Engineer: The target is a DUF1905 domain-containing protein from an unclassified Sphingomonas.

Target sequence: MTDSDDPTHEFETALWRWTPEPPAKGSWHFVTIDGEAADAIRALGFERRMLGGARGFGAVRLRASVNGVPFETSAFPQKESGGYLLPVKAAVRKAAGVGEGDLVTIGLWA

Starting binder sequence: SNFYFSNIKALEKAADNPDSIESRYIIGAAAALLVFGDADDLLEQIAKSKSKKLKKLIIEALEERVGKNSKEYKEIRKKILQ

Predicted starting complex, target first:
């Protein structure tokens, strides 16, 4: 086992905000993951389901970073694209000094 | 759409089909947001739901996500079952 702080995937993307239709309240912030990074997350999720024997719920817990600020999160499938959405909660956004519309550097350990 | 997991009625409907891949992904996304998102309104709506099936599936998905011994699991489960 190696102890590495380097992400396995690193890329720039937009942090975006989604607000549900009324009467639901609140809003969520996501980055979208596609390409090779999404393939890696999908493979990790599949491996865990195979090893655990459970039916699974599709979301994949993983270590991430936003502009170098580490956090844990769960990426969940975005059906139409075959990619993943990665939630970035308020405490993490505050720590990284980022908000909706910003281009951010995402690191993933997948 | 991709965001049915934000709507309590959609979640309750998904829980009526607990073995469906689509339903499990909807529940899984909701559980991910409860732990790693800004989902206080969603948590409140789940806690108020009369659907025992929904509560059971959300708790199962939380356990898969963070383990039954985690602080997050214990705190969220307590609120759901109040």
């Amino acid at each position: 086992m190696t102890d590495s702080d380097d992400p396995t995937h690193e890329f720039e993307t937009a942090l975006w905000r989604w607000t549900p239709e009324p009467p639901a309240k609140g809003s969520w912030h996501f980055v979208t993951i596609d390409g090779e990074a999404a393939d890696a997350i999908r493979a990790l999720g599949f491996e865990r389901r195979m090893l655990g024997g459970a039916r699974g719920f599709g979301a994949v817990r993983l270590r991430a970073s936003v502009n170098g600020v580490p956090f844990e999160t769960s990426a969940f499938p975005q059906k139409e694209s075959g990619g993943y959405l990665l939630p970035v909660k308020a405490a993490v956004r505050k720590a990284a000094g980022v908000g909706e519309g910003d281009l951010v550097t995402i690191g993933l350990w997948a | 759409s991709n965001f049915y997991f934000s709507n309590i009625k959609a979640l309750e409907k998904a829980a009526d089909n607990p073995d469906s891949i689509e339903s499990r992904y909807i529940i899984g996304a909701a559980a991910a947001l409860l732990v790693f998102g800004d989902a206080d309104d969603l948590l409140e709506q789940i806690a108020k739901s009369k659907s025992k099936k929904l509560k059971k599936l959300i708790i199962e998905a939380l356990e898969e996500r963070v383990g039954k011994n985690s602080k997050e699991y214990k705190e969220i489960r307590k609120k759901i079952l109040q």

All structures and binding effects here are predicted by computation, not measured.

The first trial mutates the binder's phenylalanine 5 to proline and alanine 29 to glutamate. What happens?

Analyst: The pair is predicted to be strongly deleterious, leaving no reliable binding pose. Phe5 lies against the target's Trp28 and Phe76, and Ala29 also meets Phe76. Losing a ring and pushing a charge into this aromatic patch could each hurt.

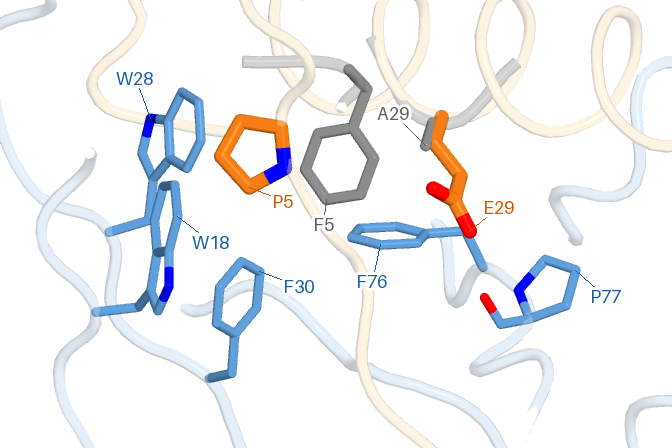
Phenylalanine 5 to proline and alanine 29 to glutamate, overlaid on the earlier pose near Trp28 and Phe76, with old side chains gray, new ones orange and target residues blue. In every panel, a dashed line is a polar contact in that particular model; the text counts only contacts that most of the models share.

Engineer: What about leucine 42 to phenylalanine, in helix 3?

Analyst: Predicted binding is weaker than for the reference, the best design so far. Leu42 only grazes the target's Trp28. The ring makes fuller contact, but binder Asp38 loses its backbone hydrogen bond to that tryptophan, suggesting crowding.

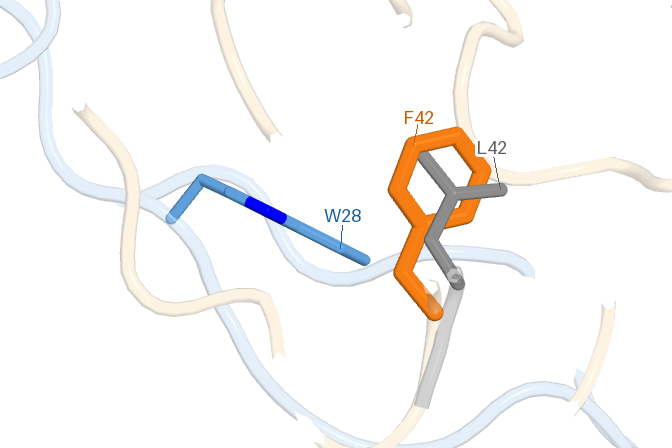
Leucine 42 to phenylalanine beside target Trp28.

Engineer: And glycine 28 to phenylalanine, in helix 2?

Analyst: It is predicted to bind far more weakly, with no dependable pose. Gly28 brushes the target's Phe57 and Ala59, where there is probably little room for a side chain.

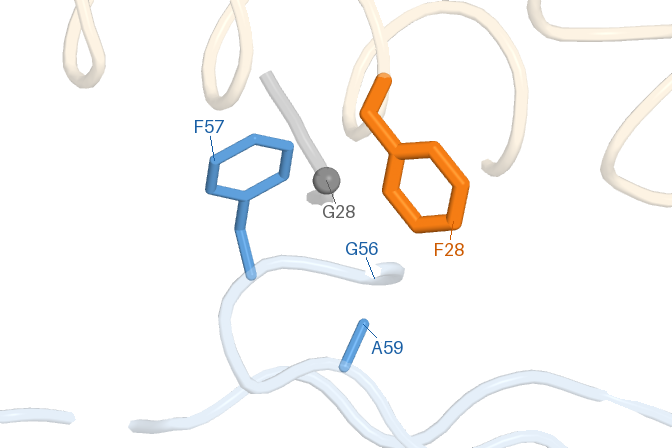
Glycine 28 to phenylalanine near target Gly56, Phe57 and Ala59.

Engineer: How does arginine 24 to valine fare in the same helix?

Analyst: The mutation is predicted to be deleterious. Arg24 rests on the target's Phe57 and hydrogen-bonds to the Gly56 backbone, though it sits near the like-charged Arg55. Valine touches Arg55 and Phe57 but loses the bond, which may matter more than the repulsion. Binder Glu64 also shifts its hydrogen bonds along that loop.

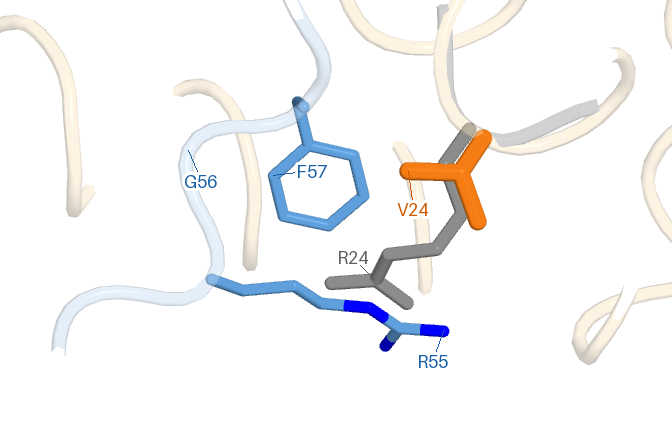
Arginine 24 to valine with target Arg55, Gly56 and Phe57.

Engineer: Suppose we combine arginine 24 to alanine with aspartate 38 to serine?

Analyst: Much weaker binding is predicted, and the pose becomes uncertain. In its loop, Asp38 forms a salt bridge with the target's Arg93 and hydrogen-bonds to Trp28 and Ala90. Serine lacks the charge, and alanine cannot replace Arg24's side-chain bond, so either may be responsible.

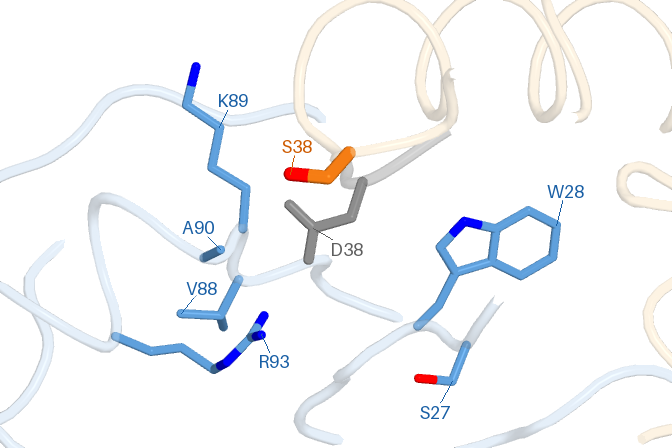
Aspartate 38 to serine, overlaid on the earlier pose near target Trp28, Ala90 and Arg93.

Engineer: What does phenylalanine 36 to glutamate do?

Analyst: It is predicted to be highly deleterious, with no trustworthy complex. From helix 2, Phe36 covers the target's strand residues Arg61, Glu72, Thr73 and Ser74. Glutamate probably covers them poorly and brings negative charge toward Glu72.

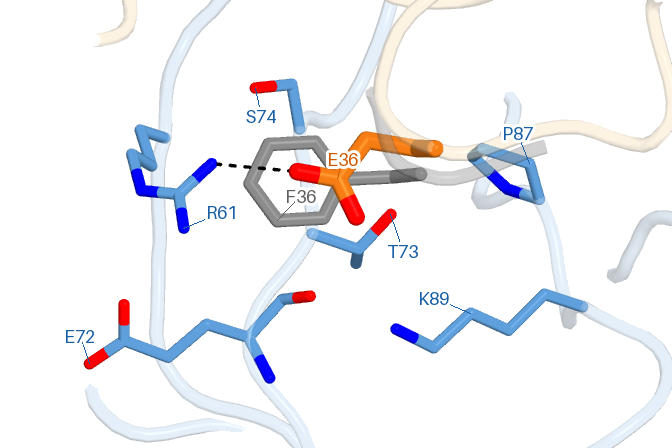
Phenylalanine 36 to glutamate near target Arg61, Glu72, Thr73 and Ser74.

Engineer: And next door, valine 35 to lysine?

Analyst: This variant is predicted to bind more tightly and becomes the reference. Both side chains only skim the target's Lys89, so the contacts don't explain the gain.

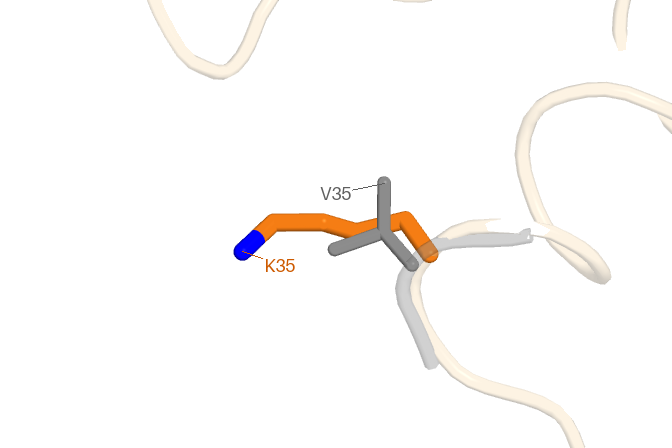
Valine 35 to lysine, with no target residue close enough to draw.

Engineer: With Lys35 in place, what about phenylalanine 36 to aspartate?

Analyst: The prediction is strongly deleterious, without a settled pose. Like glutamate, aspartate replaces a broad nonpolar face with a charge that is costly to shield from water, a likely reason both fare badly.

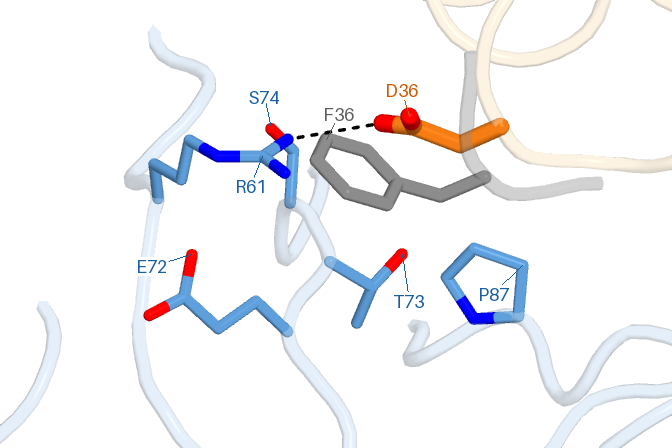
Phenylalanine 36 to aspartate near target Arg61, Glu72, Thr73 and Ser74.

Engineer: What if phenylalanine 36 to aspartate comes with alanine 39 to serine?

Analyst: Predicted binding is again far weaker, and no reliable pose emerges. The loop residue Ala39 touches the target's Trp28, but Asp36 alone is already so damaging that serine's effect is unreadable.

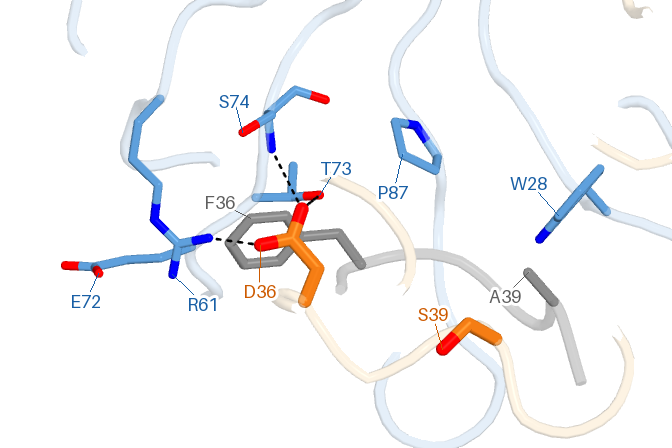
Phenylalanine 36 to aspartate and alanine 39 to serine, with target Trp28, Glu72 and Ser74.

Engineer: How about arginine 24 to lysine?

Analyst: It is predicted to bind much more weakly. Lysine keeps the charge and touches the target's Phe57, but loses the Gly56 hydrogen bond and the Arg55 contact. Binder Asp19 also loses its salt bridge to Arg55. Arginine's flat, hydrogen-bonding tip seems to supply something that charge alone cannot.

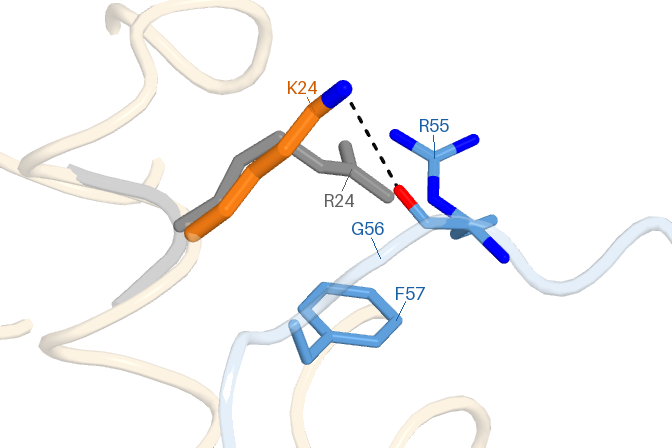
Arginine 24 to lysine with target Arg55, Gly56 and Phe57.

Engineer: And arginine 24 to lysine together with alanine 29 to glycine?

Analyst: The combination is predicted to be severely deleterious, with the binder's placement now uncertain. Glycine removes the methyl group facing the target's Phe76 and may loosen helix 2, though Lys24 is very costly by itself.

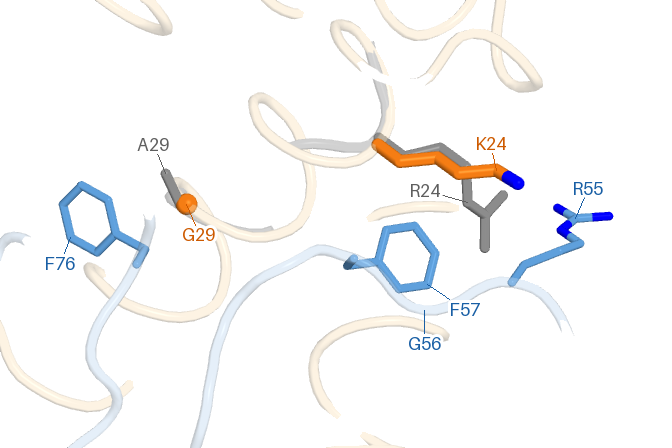
Arginine 24 to lysine and alanine 29 to glycine, overlaid on the earlier pose near target Phe57 and Phe76.

Engineer: What happens with serine 6 to alanine, in the N-terminal loop?

Analyst: It is predicted to be neutral, so the reference stays. Both residues nestle against the target's Trp18 and Trp28, suggesting the hydroxyl is dispensable. Elsewhere, the binder gains a hydrogen bond to Lys25 and loses contacts with Arg55.

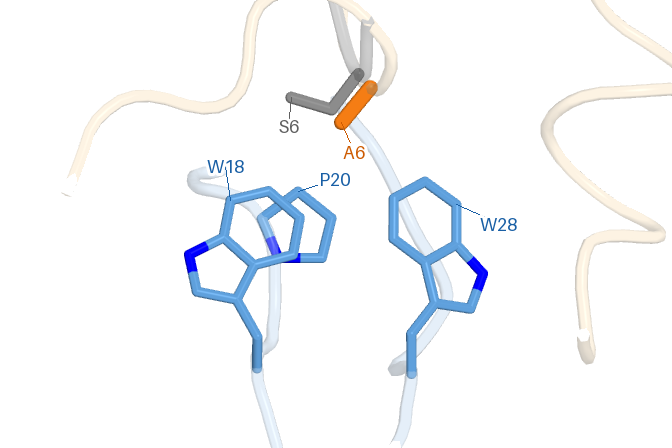
Serine 6 to alanine near target Trp18 and Trp28.

Engineer: Then serine 6 to alanine plus arginine 65 to aspartate?

Analyst: Tighter binding is predicted, and both mutations enter the reference. In helix 4, Arg65 contacts the target's Arg61 and lies near the like-charged Arg48. Aspartate gives up the Arg61 contacts, removes that repulsion and hydrogen-bonds to Ser74. Since Ala6 alone is neutral, a better charge match at position 65 is the likely cause.

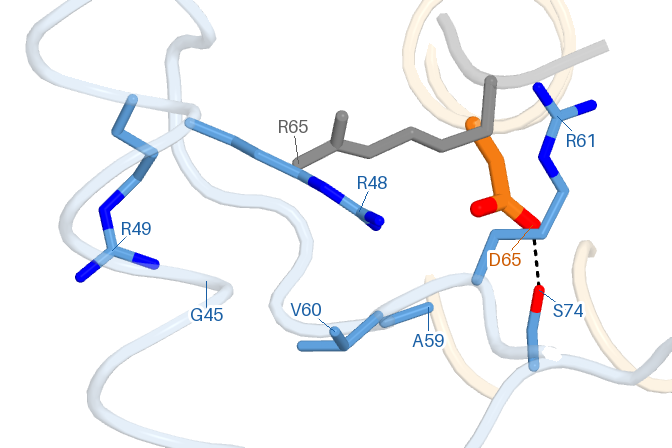
Arginine 65 to aspartate among target Arg48, Arg61 and Ser74.

Engineer: What does lysine 35 to valine do now?

Analyst: The reversal is predicted to be beneficial and is carried forward. Lys35 hardly reaches the target's Lys89, whereas Val35 hydrogen-bonds to it through its backbone. The opposite swap is favored before Ala6 and Asp65 arrive, so the preference may depend on the surrounding design.

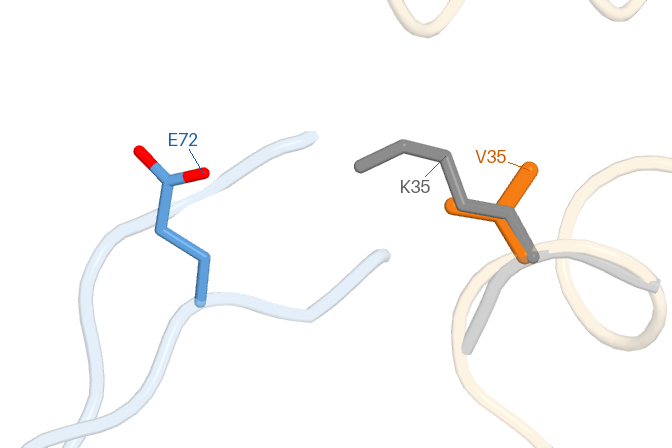
Lysine 35 to valine near target Glu72.

Engineer: How do serine 1 to methionine and glycine 37 to tyrosine fare together?

Analyst: They are predicted to be deleterious. Met1 loses serine's backbone hydrogen bond to the target's Trp18. Gly37, in a loop, just brushes the target's Lys89, while tyrosine reaches widely and hydrogen-bonds to Ser27, His29 and Arg93. However, binder Val35 and Asp38 lose their backbone bonds to Lys89 and Trp28. The ring may displace its neighbors, but the mutations' effects can't be separated.

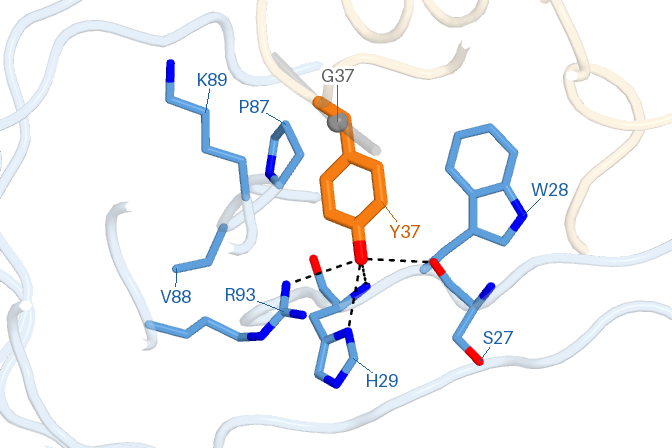
Glycine 37 to tyrosine among target Ser27, Trp28, His29, Lys89 and Arg93.

Engineer: What about glycine 28 to alanine?

Analyst: This variant is predicted to bind more weakly. The methyl group presses on the target's Phe57, while binder Tyr25 and Glu64 lose their packing against that ring. As with phenylalanine here, space appears to be the limit.

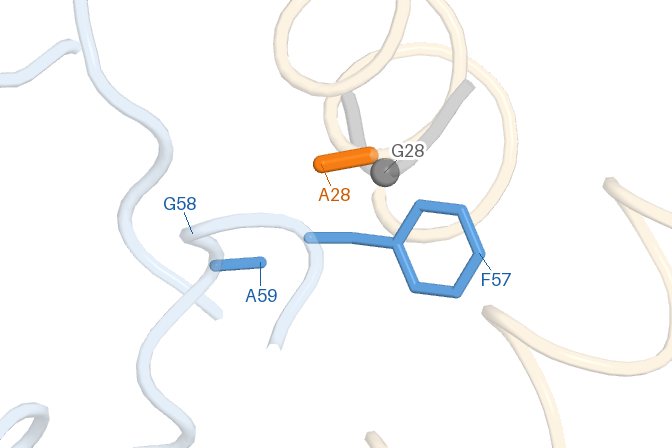
Glycine 28 to alanine beside target Phe57, Gly58 and Ala59.

Engineer: And alanine 29 to serine with aspartate 38 to asparagine?

Analyst: The predicted effect is deleterious. Ser29 still touches the target's Phe76. Asn38 keeps the hydrogen bonds to Trp28 and Ala90 but loses the Arg93 salt bridge and its packing against Lys89 and Ala90. The missing charge is a plausible cause, although serine may contribute.

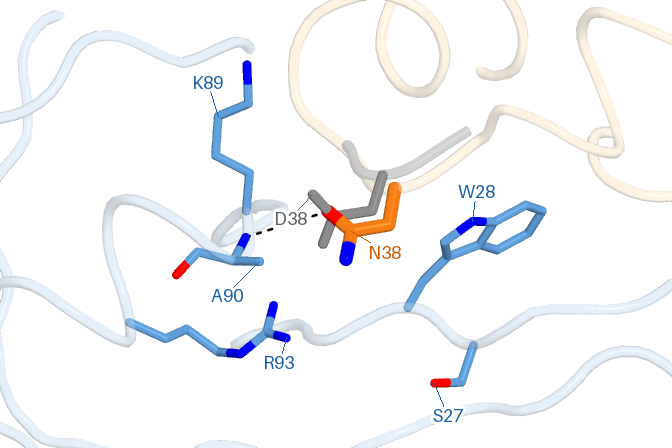
Aspartate 38 to asparagine near target Trp28, Ala90 and Arg93.

Engineer: Which design is best overall?

Analyst: The one carrying serine 6 to alanine and arginine 65 to aspartate, with Val35 restored. It is predicted to bind far more tightly than the start, in a confident pose.

Final binder sequence: SNFYFANIKALEKAADNPDSIESRYIIGAAAALLVFGDADDLLEQIAKSKSKKLKKLIIEALEEDVGKNSKEYKEIRKKILQ

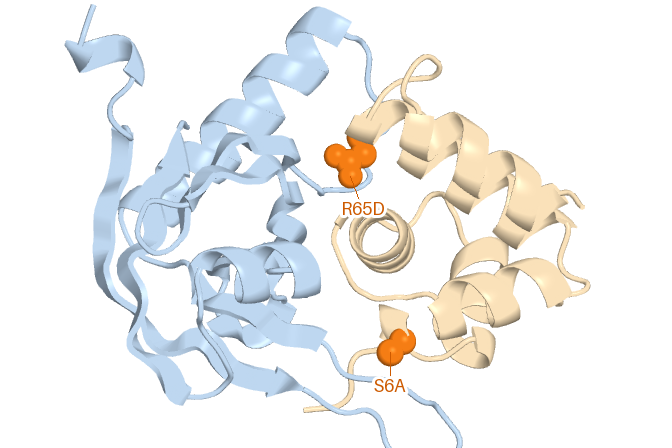
The final complex, with the target pale blue, the binder pale orange and side chains that differ from the start as orange spheres.

Engineer: What does this target want from a binder?

Analyst: The predictions favor nonpolar cover for its aromatic residues. Binder Phe3, Phe5, Ala6, Ala29 and Leu33 meet the patch around the target's Trp18, Trp28 and Phe76. Binder Tyr25, Ile27, Leu57 and Ala61 surround its Phe57, and Phe36 covers the strand at Glu72 to Ser74.

Among polar binder residues, they favor arginine at 24 for the target's Gly56 backbone, aspartate at 65 beside its arginines and, less certainly, aspartate at 38 for Arg93. Position 6 accepts serine or alanine, and position 35 depends on context.

They disfavor acids at 36, lysine or valine at 24, and added bulk at 28, 42 and possibly 37, where new contacts come at the expense of existing ones.